Engineer: The target is an HTH LytTR-type domain-containing protein from Paenibacillus: MKILAVKMFGRTGDDSDFVMLDLVKDVNYIDLWQKTKNSGKVLAFYTSNGSYLALATLADVGKAFEKYGYENIGRSVVVNTTKIKEVKPSENNGSVITFIDGTHVDVRKQM

The starting design is a 74-residue minibinder: ETLRERFHRYARAQLEALKEVSEKVKNKSDEELDKLADEVVDKVEAEMKNGDDPAEYERLFYKHGSKLFSYLVN

A model of the two together, with the target as the first chain:
Amino acid sequence: MKILAVKMFGRTGDDSDFVMLDLVKDVNYIDLWQKTKNSGKVLAFYTSNGSYLALATLADVGKAFEKYGYENIGRSVVVNTTKIKEVKPSENNGSVITFIDGTHVDVRKQM
Amino acid sequence: ETLRERFHRYARAQLEALKEVSEKVKNKSDEELDKLADEVVDKVEAEMKNGDDPAEYERLFYKHGSKLFSYLVN
Repeated sequence: MKILAVKMFGRTGDDSDFVMLDLVKDVNYIDLWQKTKNSGKVLAFYTSNGSYLALATLADVGKAFEKYGYENIGRSVVVNTTKIKEVKPSENNGSVITFIDGTHVDVRKQM
Repeated sequence: ETLRERFHRYARAQLEALKEVSEKVKNKSDEELDKLADEVVDKVEAEMKNGDDPAEYERLFYKHGSKLFSYLVN
């Protein structure tokens, strides 16, 4: 399953900013990102090859892609469980999720 | 390639991908998908204040495209 997204950083303003992300192959997790502390939140996709933005809702993505192994973790993160290497507990009853590519995300809910 | 042609191509690519998850899209013909893509870019162009500003086109495309996405996956 692919989704249209735009680069989070390094935009040139032309066609090269856009990509069809493979949500099964390319994406580790999705969260809500703010450009500044006072800006609106947008949906961000984190991959081994960069970070990307879409204006779809977190709920719609989680619902549409549930059959591909995406899980909502708390209210603000959706994880591609097929990319998880390891889950360890962290302080304050949260978890650290390490992905196959060695990157990680801290979540506030125990997995 | 015009802004309309470029963003129509983006919409078509997204619609094609949605066939995997949306019963509302799964069996639509190329002509029907072209029409849905036209509806998105028509709404963008109807709302634009500066007809040749790529950043405004992108913003409005995500606005109207995300509404169509939400409808198709619910």

How does it sit?

Analyst: Binder helix 1 runs along the target's N-terminal residues and the patch around D15 and F18. Binder helix 4 stretches from target R11 across L55 and A56 to D60. All structures and binding effects here are computed, not measured.

Engineer: Binder A13 rests against target M20. What does A13L do?

Analyst: It is predicted to be very damaging, and no reliable pose emerges. Leucine may be hard to accommodate in these particular surroundings.

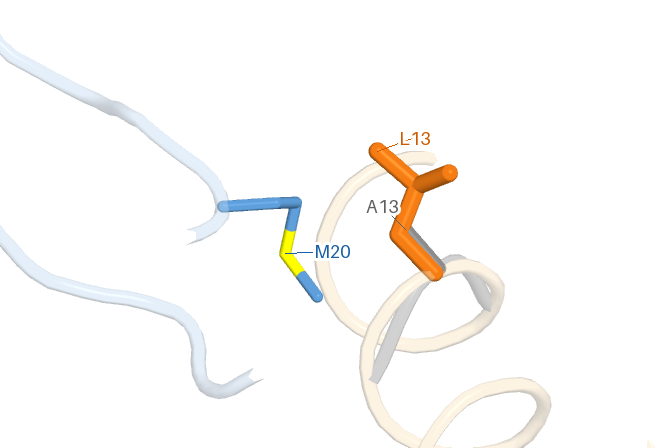
A13L overlaid on the earlier pose near target M20, with the old side chain gray, the new one orange and target residues blue. Throughout, dashed lines are the polar contacts of just the one model drawn; some don't hold up in repeat predictions, and the text doesn't count them.

Engineer: What about F7M, Q14L, V21W and N74Q? On the target, F7 touches F18, Q14 meets I3 and the L4 backbone, V21 meets M1, F65 and Y68, and N74 hydrogen-bonds to D60 and K63.

Analyst: The modelled interface deteriorates sharply, leaving the placement uncertain. Leucine cannot make glutamine's hydrogen bond, and tryptophan may crowd valine's site, but neither effect is isolated.

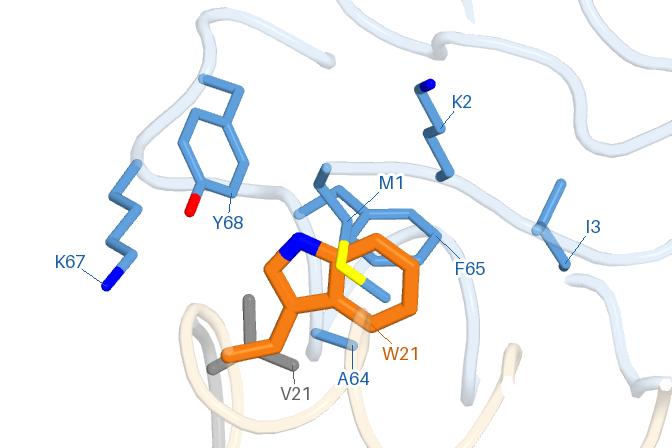
V21W overlaid on the earlier pose near target M1, F65 and Y68.

Engineer: And A17S, Y62R and F69W? A17 touches target M1 and K2, Y62 contacts target V6, A54 and L55, and F69 covers target I3 and A56.

Analyst: This mutant underperforms in silico. S17 and R62 hydrogen-bond to the target backbone at K2 and A54, but tyrosine's bond to V6 disappears. Lost packing against target I3, F65 and Y68 may outweigh the gains.

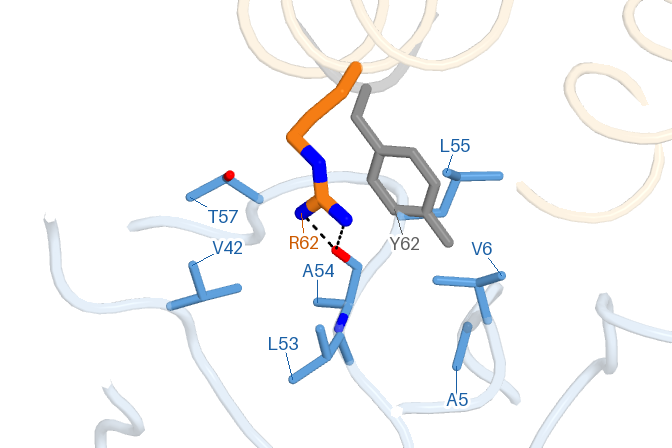
Y62R beside target V6, A54 and L55.

Engineer: How does F7Y fare alone, where F7 leans on target F18?

Analyst: It underperforms badly in silico, without a dependable pose. Tyrosine adds only a hydroxyl, and the contacts do not explain the loss.

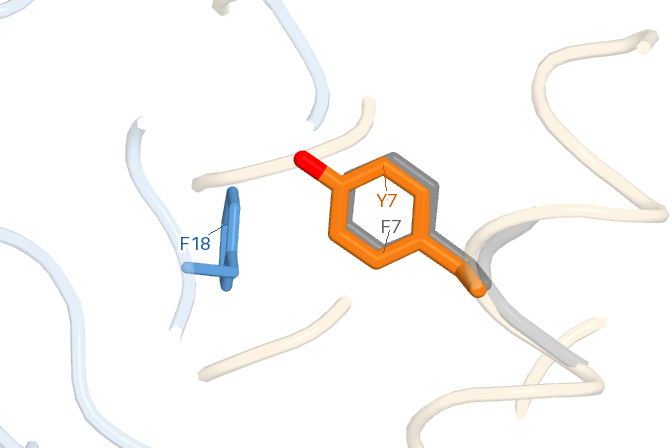
F7Y overlaid on the earlier pose beside target F18.

Engineer: Take R9K, A13R, Y62F and S70R. On the target, R9 forms a salt bridge with D15, A13 touches M20, and Y62 and S70 hydrogen-bond to the V6 backbone and D60, respectively.

Analyst: The set is predicted to be severely damaging, and the binder has no clear placement. Removing both hydroxyls or fitting arginines into small sites could be responsible.

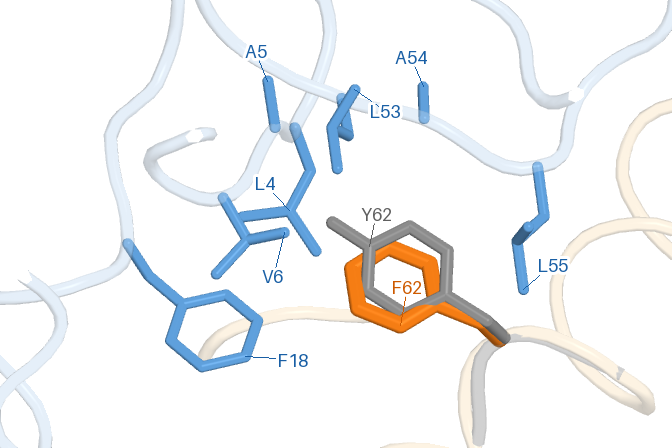
Y62F overlaid on the earlier pose near target V6, A54 and L55.

Engineer: Suppose A13L, A17S and Y62R come together, altering the contacts with target M20, with M1 and K2, and with V6, A54 and L55.

Analyst: The modelled interface improves, making this the current lead. L13 touches target M20, S17 bonds to the target's K2 backbone, and R62 lies on target L53 and L55, despite the like charge of R11 nearby. Binder R6 gains a hydrogen bond to the target's G13 backbone. Each change also appears in a losing mutant, so the benefit seems to depend on the combination.

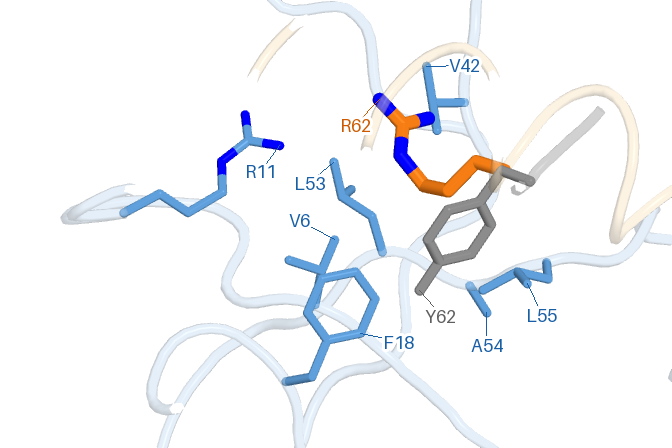
Y62R among target R11, L53 and L55.

Engineer: From that lead, what about N74L, where asparagine hydrogen-bonds to target D60 and K63?

Analyst: The modelled interface deteriorates greatly, with no trustworthy pose. Leucine cannot hydrogen-bond to these charged side chains, which probably loosens the binder's end.

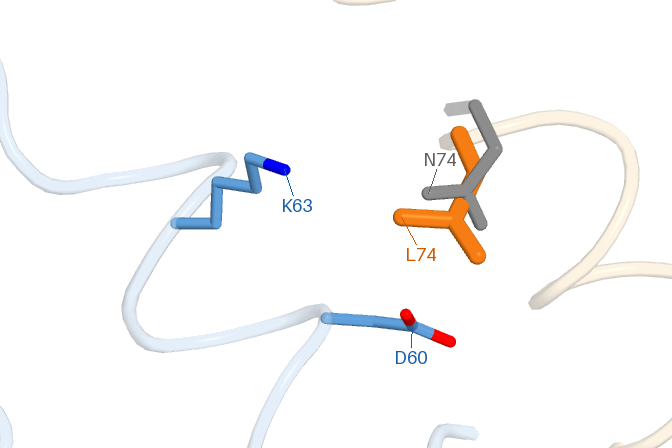
N74L beside target D60 and K63.

Engineer: Consider R6D, S17Q, V21F and F69Q. On the target, R6 contacts G13 through D15, S17 bonds to K2, V21 touches M1 and Y68, and F69 meets A56, D60 and F65.

Analyst: In silico it underperforms by far and finds no convincing position. Aspartate may repel the target's acidic loop, while F69Q gives up aromatic packing.

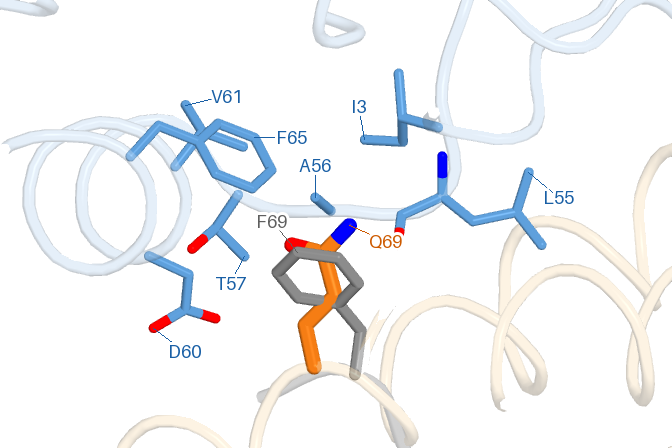
F69Q overlaid on the earlier pose near target A56, D60 and F65.

Engineer: And R9P, E20D, F61I and R62A? Their present target partners are D15 for R9; M1, K67 and Y68 for E20; L4 and L55 for F61; and L53 and L55 for R62.

Analyst: They are predicted to be highly damaging, and the pose is unresolved. Proline may disturb helix 1, and the shorter side chains may not reach their partners.

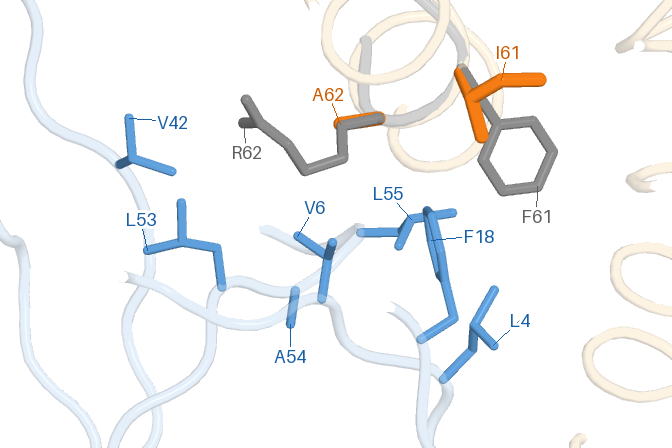
R62A and F61I overlaid on the earlier pose near target L4, L53 and L55.

Engineer: What of L18I, E20R and N74S? L18 grazes target M1, E20 hydrogen-bonds to target K67 and Y68, and N74 to target D60 and K63.

Analyst: This mutant heavily underperforms in silico, with no settled placement. Arginine near target K67 could be repelled, and serine may be too short to replace asparagine.

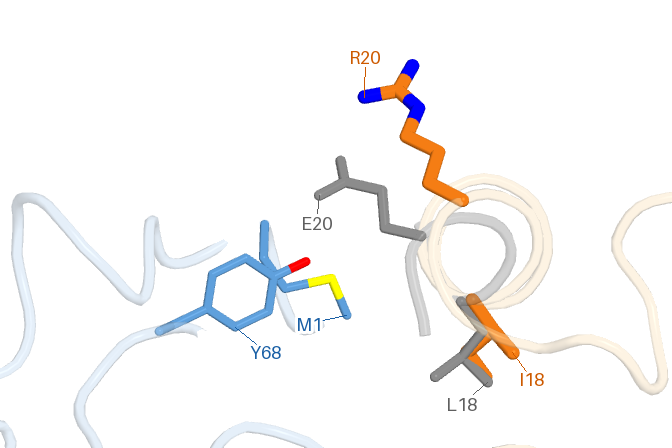
E20R and L18I overlaid on the earlier pose near target M1 and Y68.

Engineer: What does R9P do by itself, at the salt bridge to target D15?

Analyst: It is predicted to be very damaging, and no reliable pose remains. Proline removes both the charge and a backbone hydrogen-bond donor, so the bridge and the helix probably both suffer.

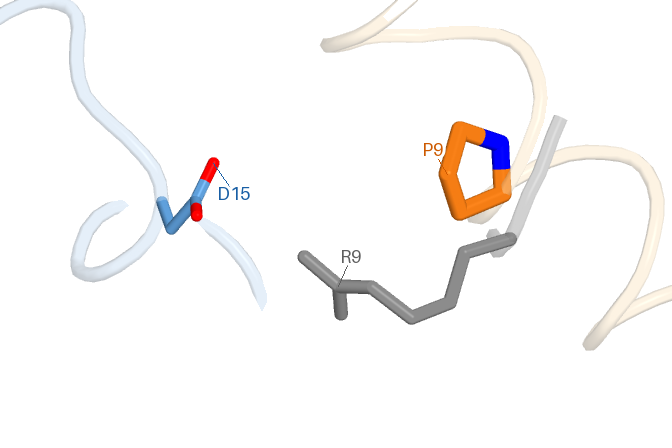
R9P beside target D15.

Engineer: And M48A, in a binder loop with no consistent target contact?

Analyst: It outperforms in silico and joins the current lead. A48 also makes no lasting contact, and binder L13 loses its packing on target M20, so the contacts leave the gain unexplained.

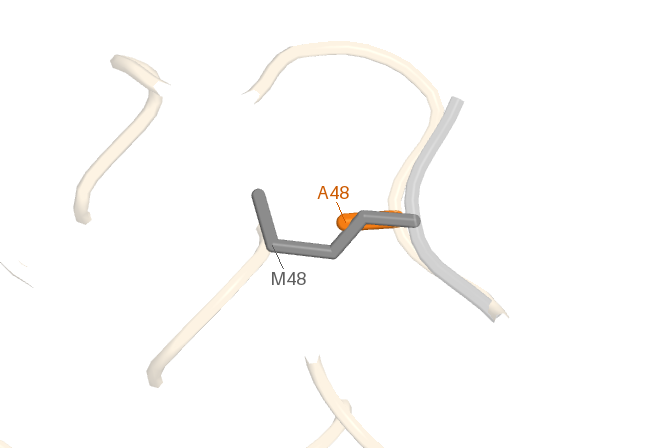
M48A, with no target residue close enough to draw.

Engineer: How about F7Y, P54L and F69W? On the target, F7 touches F18, P54 touches G13, and F69 meets A56, D60 and F65.

Analyst: The modelled interface deteriorates steeply, and the placement is doubtful. Proline may help shape the start of helix 4, but its loss is not isolated.

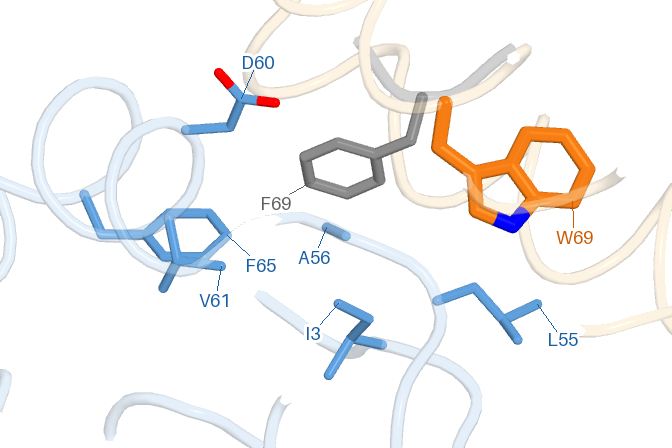
F69W near target I3, A56, D60 and F65.

Engineer: Then E20D, F61W, R62Y and N74A? On the target, E20 contacts M1, K67 and Y68, F61 meets L4, F18 and L55, R62 lies on L53 and L55, and N74 bonds to D60.

Analyst: Severe damage is predicted, with no credible pose. Shortening residues 20 and 74 may cost hydrogen bonds at the edge, while tryptophan may crowd the centre.

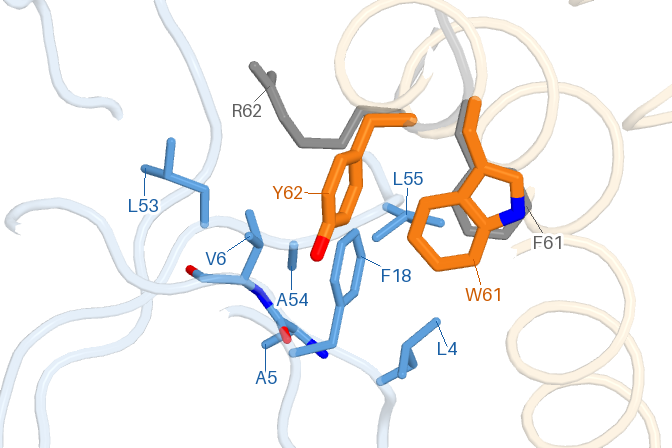
R62Y and F61W overlaid on the earlier pose near target L4, F18 and L55.

Engineer: What about K26E, G51P, G65I and F69W? K26 and G51 lack stable target contacts, G65 brushes target L55, and F69 meets target A56, D60 and F65.

Analyst: The mutant underperforms markedly in silico. I65 rests on target L55 and W69 adds target V61 and A64, but binder Q14, V21 and P54 lose packing on target L4, Y68 and G13, respectively. The loop proline or the branched isoleucine might shift the helices.

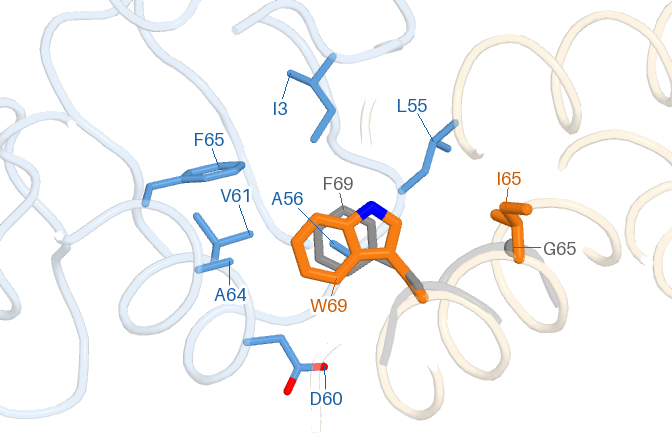
F69W and G65I near target L55, A56, V61 and F65.

Engineer: And F7Y, K43G, G65M and F69W? F7 touches target F18, K43 has no regular partner, and G65 and F69 sit as just described.

Analyst: This set is predicted to be advantageous and becomes the current lead. Y7 keeps target F18, M65 reaches target L55, and W69 adds target I3. Binder Q14 and S17 also gain packing on I3, and Q14 on L55, though F61 loses target L4 and V73 loses target A64. Fuller coverage of I3 and L55 plausibly helps, with flexible methionine suiting the helix, but no single change earns the credit.

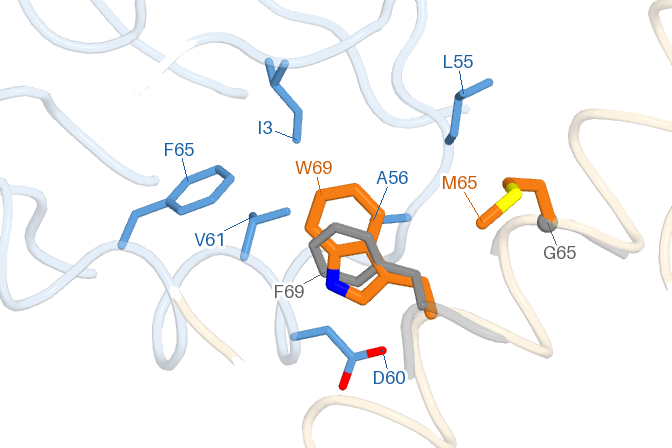
F69W and G65M near target I3, L55, A56 and F65.

Engineer: Consider R6V, Y10R, E20D and R62M. On the target, R6 contacts G13 through D15, Y10 meets L4, D15 and F18, E20 meets M1, K67 and Y68, and R62 touches L53 and L55.

Analyst: The modelled interface deteriorates drastically, without a clear pose. Losing arginine beside the acidic loop and placing a charge against target L4 and F18 are plausible causes.

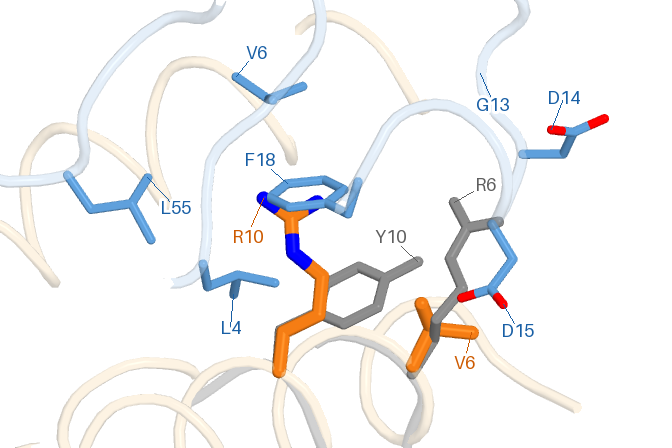
Y10R and R6V overlaid on the earlier pose near target L4, D14, D15 and F18.

Engineer: What does F61Y do, where F61 sits against target F18 and L55?

Analyst: It underperforms greatly in silico, and its position is uncertain. The added hydroxyl probably finds neither room nor a partner in this hydrophobic patch.

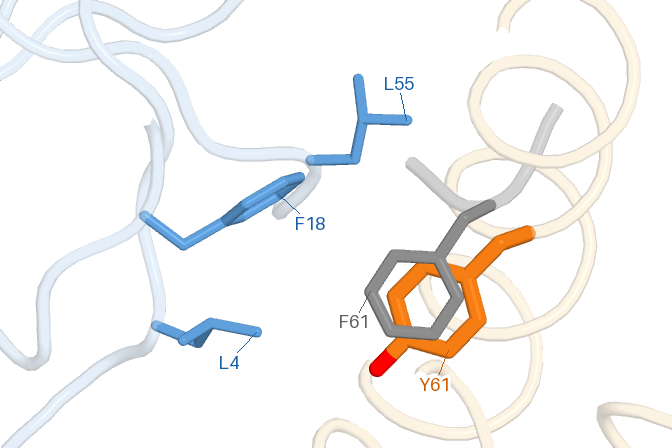
F61Y among target L4, F18 and L55.

Engineer: Which design comes out best?

Analyst: The current lead, carrying F7Y, A13L, A17S, K43G, M48A, Y62R, G65M and F69W, far outperforms the start in silico: ETLRERYHRYARLQLESLKEVSEKVKNKSDEELDKLADEVVDGVEAEAKNGDDPAEYERLFRKHMSKLWSYLVN

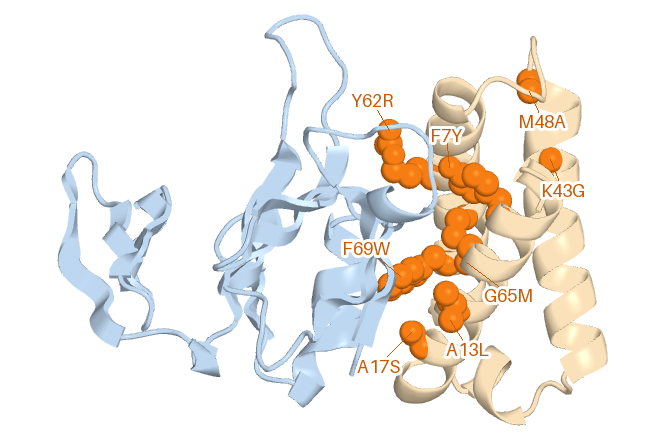
The final complex, with the target pale blue, the binder pale orange and side chains that differ from the start as orange spheres.

Engineer: What does this target want from a binder?

Analyst: The predictions favor a hydrophobic centre, with binder Y7, Y10 and F61 around target F18, M65 and the long side chain of R62 on target L55, and W69 over target I3, A56 and F65. Polar Q14 and S17 hydrogen-bond to the backbone of the target's first strand. At the rim, they favor basic R6 and R9 by target D14 and D15, acidic E58 by target R11, E20 bonding to target Y68, and S70 and N74 donating hydrogen bonds to target D60.

Single changes argue against proline at binder position 9, tyrosine at 61 and leucine at 74. Charge reversals at 6 and 20 look unfavorable too, though they appear only in groups. A13L and F7Y are predicted to be damaging alone yet belong to improved combinations, so those positions are best judged together with the rest of the interface.